Side-chain swaps in a minibinder against a ketosteroid isomerase-like protein

The target was a ketosteroid isomerase-like protein from Arcicella.

Target sequence: MKTLLILGTILLGTITMSQAQTDDEAKVAAAVETFRKAVVDADKATLEKILDDDLSYGHSGGSLEGKAHLIETLMNGDSDFKTMDLTEQTIKIFGNTAIVRHKLYAETNNRNVPATVKLGILLVFQKTKKEWKLIARQAVKI

Starting binder sequence: SLTPAELRYYKENPEFRKQVSPILKQMEKLRKLYQKYVEQLGPGSPEAKAVAEQLEALERQLNIVKRNF

In silico complex, binder last:
Amino acid sequence: MKTLLILGTILLGTITMSQAQTDDEAKVAAAVETFRKAVVDADKATLEKILDDDLSYGHSGGSLEGKAHLIETLMNGDSDFKTMDLTEQTIKIFGNTAIVRHKLYAETNNRNVPATVKLGILLVFQKTKKEWKLIARQAVKI
Amino acid sequence: SLTPAELRYYKENPEFRKQVSPILKQMEKLRKLYQKYVEQLGPGSPEAKAVAEQLEALERQLNIVKRNF
Repeated sequence: MKTLLILGTILLGTITMSQAQTDDEAKVAAAVETFRKAVVDADKATLEKILDDDLSYGHSGGSLEGKAHLIETLMNGDSDFKTMDLTEQTIKIFGNTAIVRHKLYAETNNRNVPATVKLGILLVFQKTKKEWKLIARQAVKI
Repeated sequence: SLTPAELRYYKENPEFRKQVSPILKQMEKLRKLYQKYVEQLGPGSPEAKAVAEQLEALERQLNIVKRNF
């Protein structure tokens, strides 16, 4: 009986911790999907909400751009994602910081030039006022 | 830059092919360079924009040639 009580207490404790971590992982996964869809749809209002004002958005060649310029390129057609498929996604939660990695496969039509894109992606999210916002993105060629 | 119907015409008409082939070859070179600049420097970079403008000019040239056929 004491052994069963100890196992039950440990199980309840691990469920509570796992539920809290699972909740944050689910929220970050939802934020990634929100960002993915907003990019494909060129949804300015959603991008304004999900992107941190101090966003660092890195391209595979080492160039960086901020939130305002990223949104501008999506609005004016310099950047135009027709599809975006994210695979092999991992999420690690470190308190109010999340590290996301995935592979990005996309069909694009930037300035009416069709192309395919294959990249390895690092995303960093930060929770502010209970909302997960994207603070950094870095692409690498794969 | 050629529709399926235009591609069939391209395959069947040597004079059309002679006039558009150099334009298509130059456009293909520039599409590869454009995608490289987009991936490495971003779609809003001056380098990517300059190549996009050249591609747009070649598309206009291609359309002018098409009107003769």

None of these binders was made or assayed, and all structures and effects on binding are predictions.

Trial 1. The swaps Y34->N in the binder's second helix and K49->E in its third reduced predicted binding. Y34 had rested against target N110 and V113, and K49 had formed a salt bridge with target D78. The variant could not be placed reliably on the target. A lost ring and a negative charge facing D78 were both plausible causes, but their effects could not be separated.

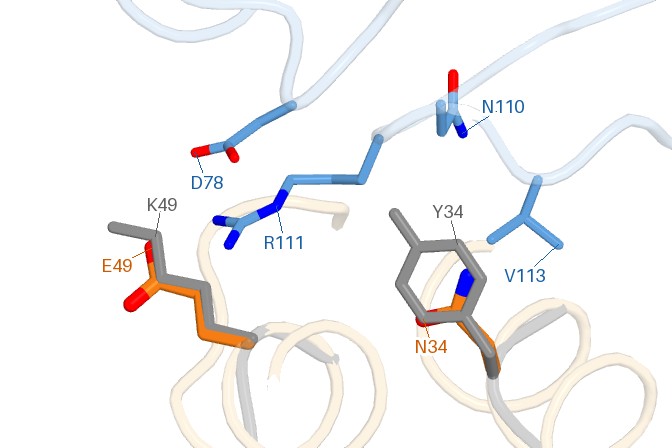
Y34->N and K49->E, laid onto the earlier design's pose near target D78, N110, R111 and V113, with old side chains gray, new ones orange and target residues blue. In every panel, a dashed line is a polar contact in that particular model; only those that persist from model to model count as bonds in the text.

Trial 2. R31->P, in the second helix, was predicted to destabilize the complex. The arginine had lain against target V113, and with proline no dependable binding arrangement emerged. Proline lacks both the reach of arginine and the backbone NH that a helix uses for hydrogen bonding, so it may have bent the helix as well as removing the contact.

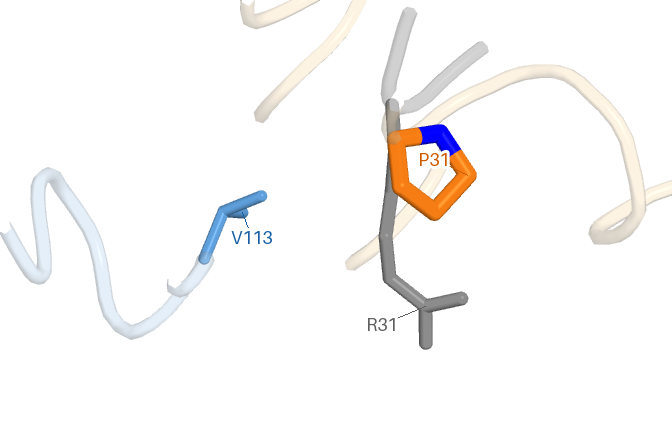
R31->P beside target V113.

Trial 3. Together, Y34->H in the second helix and L55->Y in the third greatly improved predicted binding. H34 kept the contacts with target N110 and V113. Whereas L55 had only grazed V113, Y55 lay against both V113 and P114, nonpolar loop residues well suited to an aromatic face. Elsewhere, binder R31 gained contact with target P114 and binder P43 with target T73, binder Q35 left target A115, and backbone hydrogen bonds to target S60 and S63 were rearranged. Neither swap could be credited alone from this comparison, and both were carried forward.

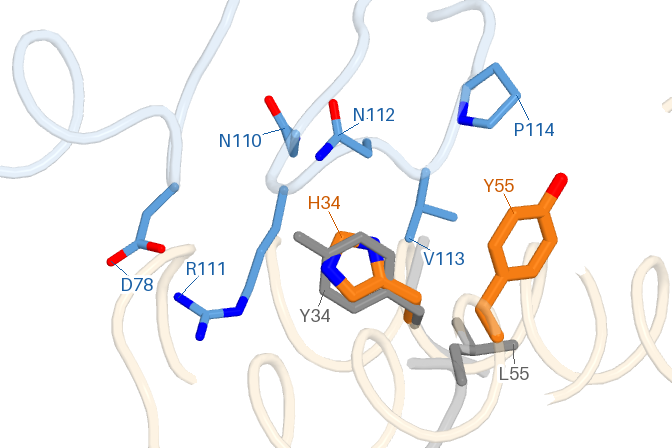
Y34->H and L55->Y with target D78 and the loop from N110 to P114.

Trial 4. With A52->L, in the third helix, predicted binding was sharply reduced. The alanine's methyl group had sat against target R111, and the leucine variant had no trustworthy placement. The helix probably approached R111 too closely here to admit a larger, branched side chain.

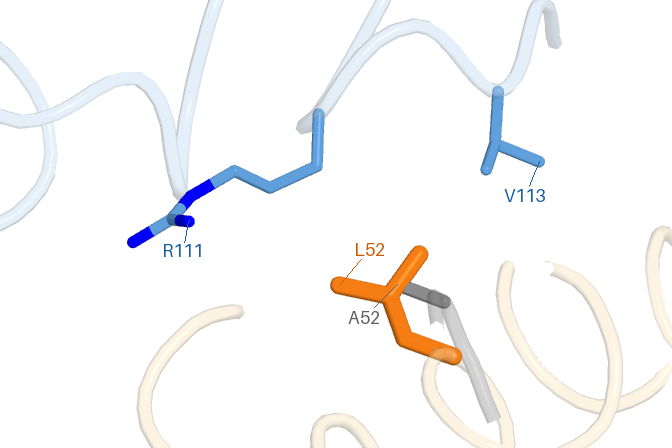
A52->L near target R111 and V113.

Trial 5. The swap H34->V reduced predicted binding. Valine still met target V113 but no longer reached N110, suggesting that a ring spanned the two better than a short, branched group. Farther along the second helix, binder E39 lost its packing against target K141, while new contacts formed with target G61 and G62. H34 was retained.

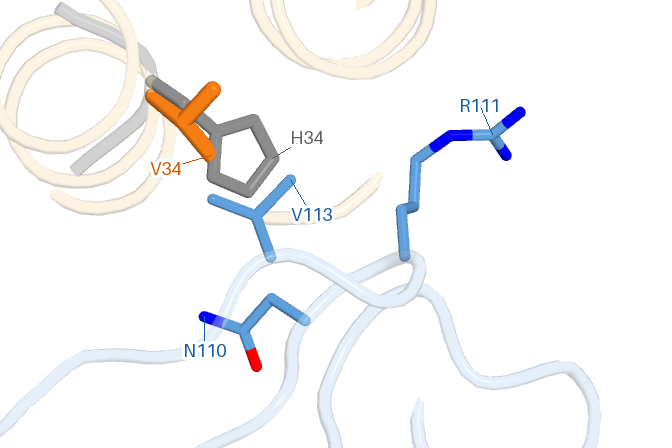
H34->V with target N110, R111 and V113.

Trial 6. E39->V, near the end of the second helix, was predicted to destabilize the complex severely. The glutamate had leaned against target K141 and formed a salt bridge with it, while its backbone hydrogen-bonded to target G61 and S63. The valine variant could not be positioned with any certainty. Valine removed the charge, and its branching next to the backbone may also have disturbed those hydrogen bonds.

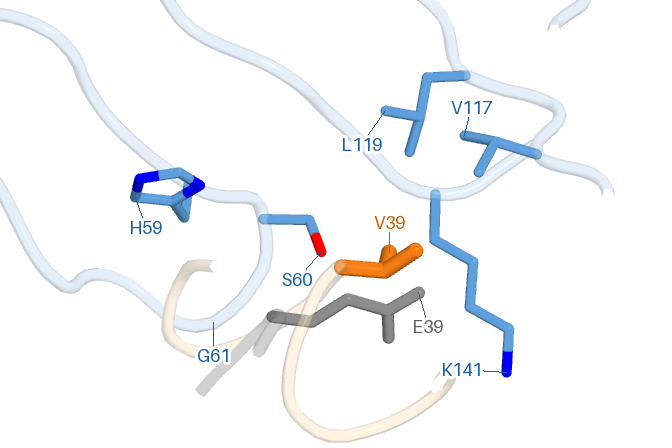
E39->V near target H59, S60, G61, V117 and K141.

Trial 7. E39->D improved predicted binding. Aspartate preserved the salt bridge and packing with target K141, and its backbone now paired with the backbones of target G62 and S63 as well as G61. Binder Q40 also settled against G61. An acid shorter by one methylene group may have let the helix end nestle into this glycine-rich turn while still satisfying the lysine. D39 joined the best design so far.

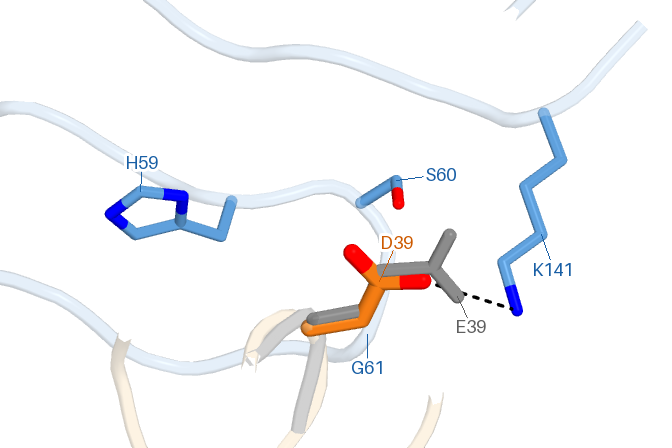
E39->D with target H59, S60, G61 and K141.

Trial 8. Predicted binding was reduced by Y55->H. In this third-helix position, histidine kept the contact with target V113 but lost the one with P114. Its smaller, more polar ring apparently covered the nonpolar patch less well than tyrosine did.

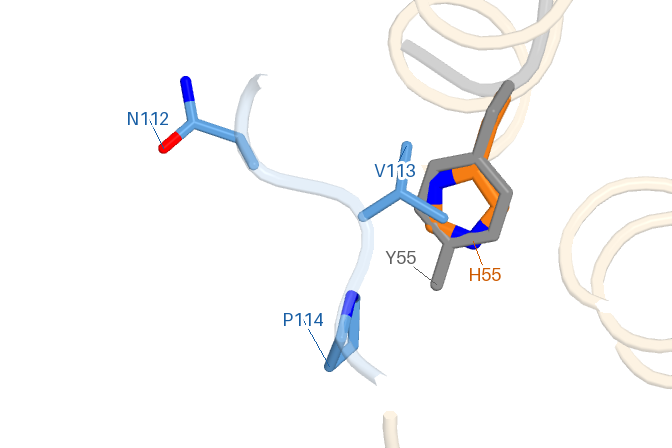
Y55->H beside target N112, V113 and P114.

Trial 9. The swap E53->D, in the third helix, was predicted to stabilize the complex. E53 had made no persistent contact with the target, whereas D53 formed a salt bridge with target R111. As the charge was the same, the shorter side chain probably held its carboxylate in a better position. Binder K49 meanwhile exchanged its salt bridge with target D78 for simple packing, and binder R31 lost touch with target P114. D53 was carried forward.

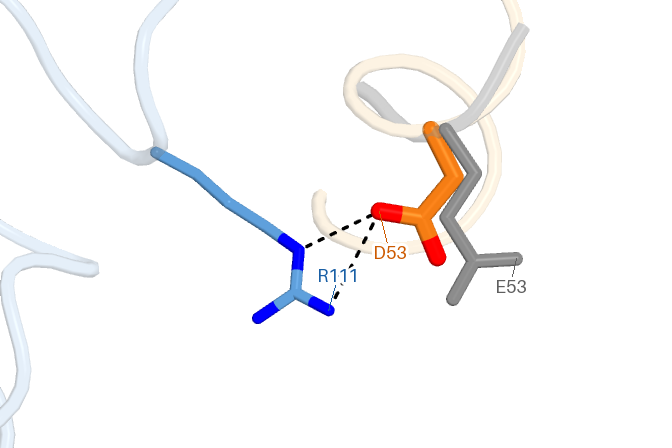
E53->D with target R111.

Trial 10. L7->K, in the first helix, left predicted binding essentially unchanged. Neither side chain made lasting contact with the target, which probably explained why exchanging a hydrophobic group for a charged one mattered so little. The best design so far kept L7.

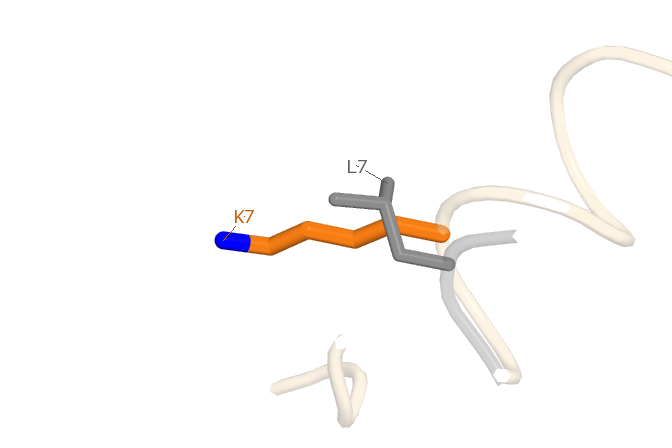
L7->K, with no target residue close enough to be drawn.

Trial 11. P43->S, in the loop between the second and third helices, greatly reduced predicted binding. The proline had nestled among target H59, T73, D78 and S79. Serine stayed against S79 and hydrogen-bonded to the backbone of D78, but gave up the rest of the packing. Backbone hydrogen bonds from binder D39 to target G62 and from binder G42 to target S63 also disappeared. The proline ring seemed both to fill this site and to brace the neighboring backbone.

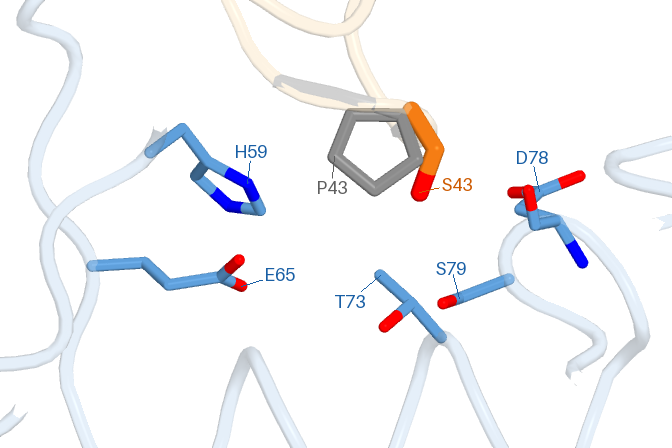
P43->S among target H59, E65, T73, D78 and S79.

Trial 12. The pair D39->E and Y55->L was predicted to destabilize the complex markedly. E39 retained the salt bridge with target K141 and the backbone bond to G61, but lacked the hydrogen bonds that D39 had made with target S60, G62 and S63. L55 met target V113 without reaching P114. Binder R31 also came away from V113, and binder P43 from target T73 and D78. Both swaps restored starting residues, and this trial alone could not apportion the loss.

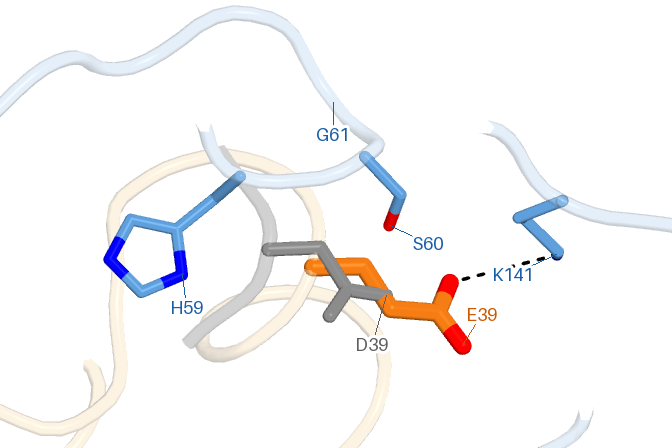
D39->E with target H59, S60, G61 and K141.

Trial 13. D39->Y reduced predicted binding. Tyrosine lay against target K141 and kept the backbone bond to G61, but the salt bridge and the hydrogen bonds to target S60, G62 and S63 were gone. Binder G42 lost its bond to S63, and binder P43 slipped from target T73 and D78. A new hydrogen bond from binder Q35 to the backbone of target T116 did not compensate. The bulky, neutral ring apparently offered some packing but could not seat the helix end as aspartate had.

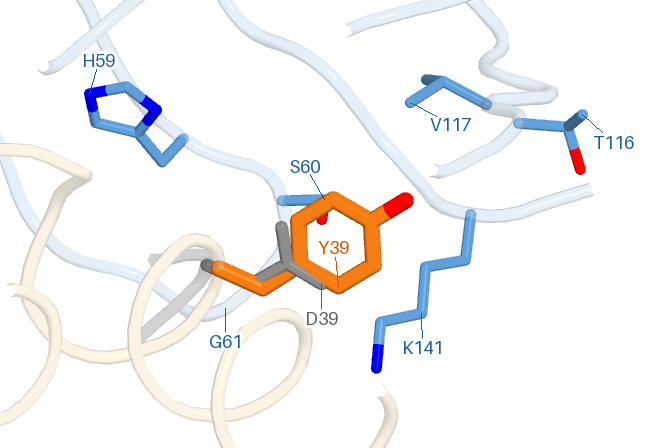
D39->Y near target H59, S60, G61, T116, V117 and K141.

Trial 14. After R31->K in the second helix and V65->I in the third, predicted binding was strongly reduced. R31 had rested on target V113, whereas K31 only brushed V113 and P114. Neither valine nor isoleucine at position 65 held a contact with the target. Binder D39 lost its hydrogen bond to target S60, and binder K49 went from packing against target D78 to forming a salt bridge with it. These modest changes did not readily explain so large a loss, and neither swap was tested alone.

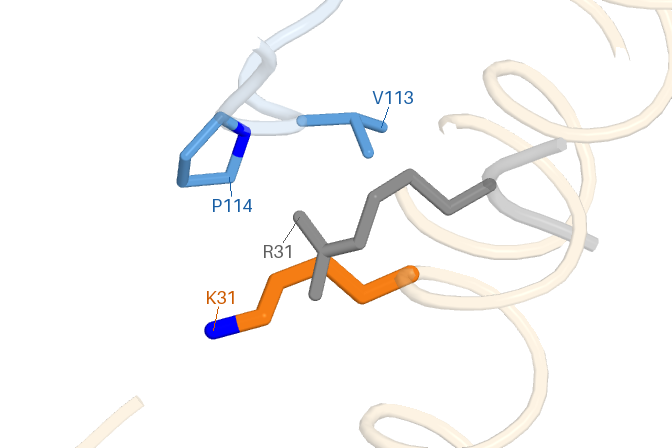
R31->K beside target V113 and P114.

Trial 15. V38->K in the second helix, combined with P43->E in the following loop, was predicted to destabilize the complex greatly. V38 had lain at the edge of contact with target H59, S63 and N110, and P43 had fitted against target H59, T73, D78 and S79. No reliable model of the bound variant was obtained. Removing the proline had been costly in trial 11, and glutamate may also have been repelled by D78, although crowding by the long lysine could have contributed.

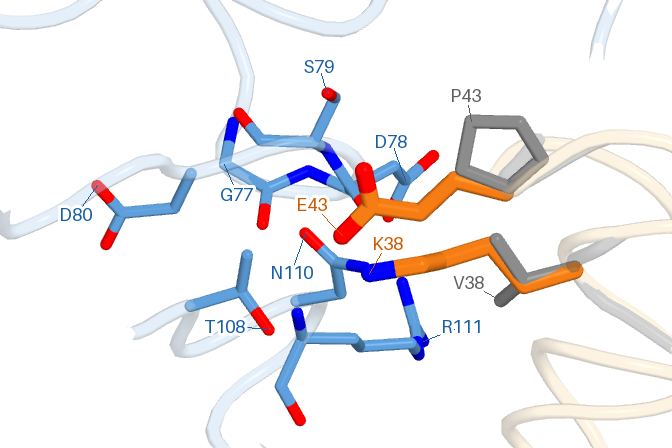
P43->E and V38->K, laid onto the earlier design's pose near target D78, S79, D80, N110 and R111.

Trial 16. On its own, Y55->L reduced predicted binding. Leucine touched target V113 but not P114. Binder R31 also lost its contact with target V113, binder D39 its backbone bond to target G62, and binder P43 its contact with target T73. The tyrosine therefore seemed to help seat the wider interface, and it probably supplied at least part of the gain in trial 3. The heavier loss in trial 12 suggested that D39->E had added a cost of its own.

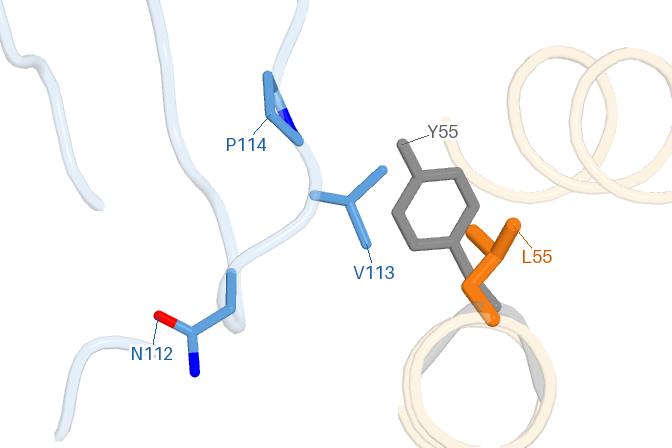
Y55->L beside target N112, V113 and P114.

Trial 17. With Y55->F, predicted binding was about the same. Phenylalanine covered target V113 and P114 as tyrosine had. Alongside the histidine and leucine results, this implied that the six-membered aromatic ring mattered and the hydroxyl group was dispensable. Y55 remained in place.

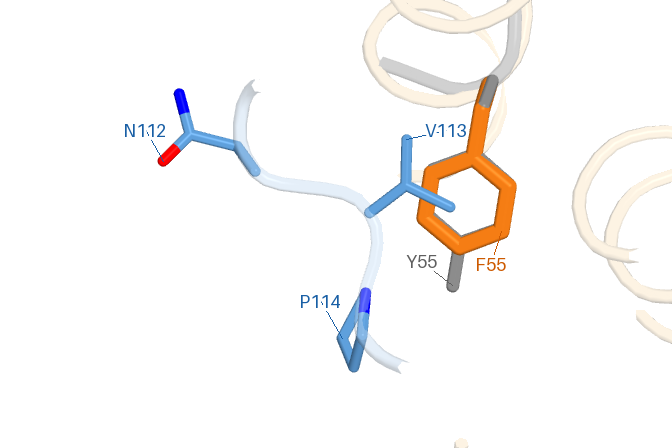
Y55->F beside target N112, V113 and P114.

The best design overall was the one reached in trial 9, carrying Y34->H, E39->D, E53->D and L55->Y. Its predicted binding was greatly improved over that of the starting binder, and its interface was modelled with confidence.

Final binder sequence: SLTPAELRYYKENPEFRKQVSPILKQMEKLRKLHQKYVDQLGPGSPEAKAVADQYEALERQLNIVKRNF

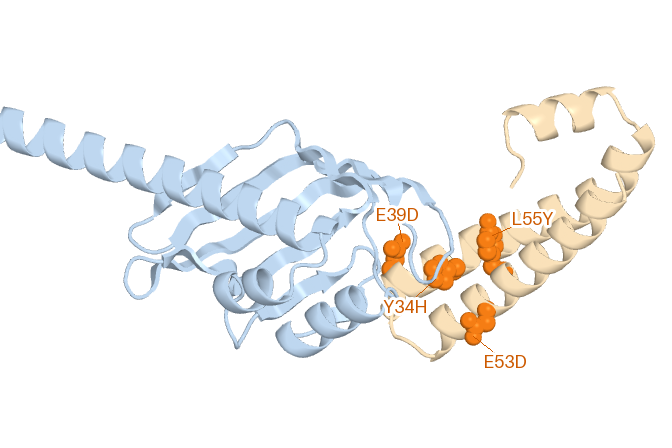
The whole final complex, with the target pale blue, the binder pale orange and the side chains that differ from the start shown as orange spheres.

The predictions favored a binder that engaged two regions of this target. Along the target loop from N110 to P114, they favored tyrosine or phenylalanine at binder position 55 to cover V113 and P114, and a ring such as histidine at position 34 to span N110 and V113. Arginine at position 31 added contact with V113. Target R111 was best met by a small alanine at position 52 and a short acid, aspartate, at position 53.

In the second region, they favored aspartate at binder position 39, which paired with target K141 and hydrogen-bonded to the stretch from S60 to S63, supported by binder Q40 and G42. Proline at position 43 was preferred for the site formed by target H59, T73, D78 and S79, with binder K49 lying against D78 nearby.

The changes to avoid, according to the predictions, were proline in the helix at position 31, valine at 34, a neutral side chain or the longer glutamate at 39, loss of the proline at 43, added bulk at 52, and leucine or histidine at 55. A charge reversal at 49, lysine at 31 or 38, asparagine at 34 and isoleucine at 65 remained only suspect, since each was tried solely alongside another swap.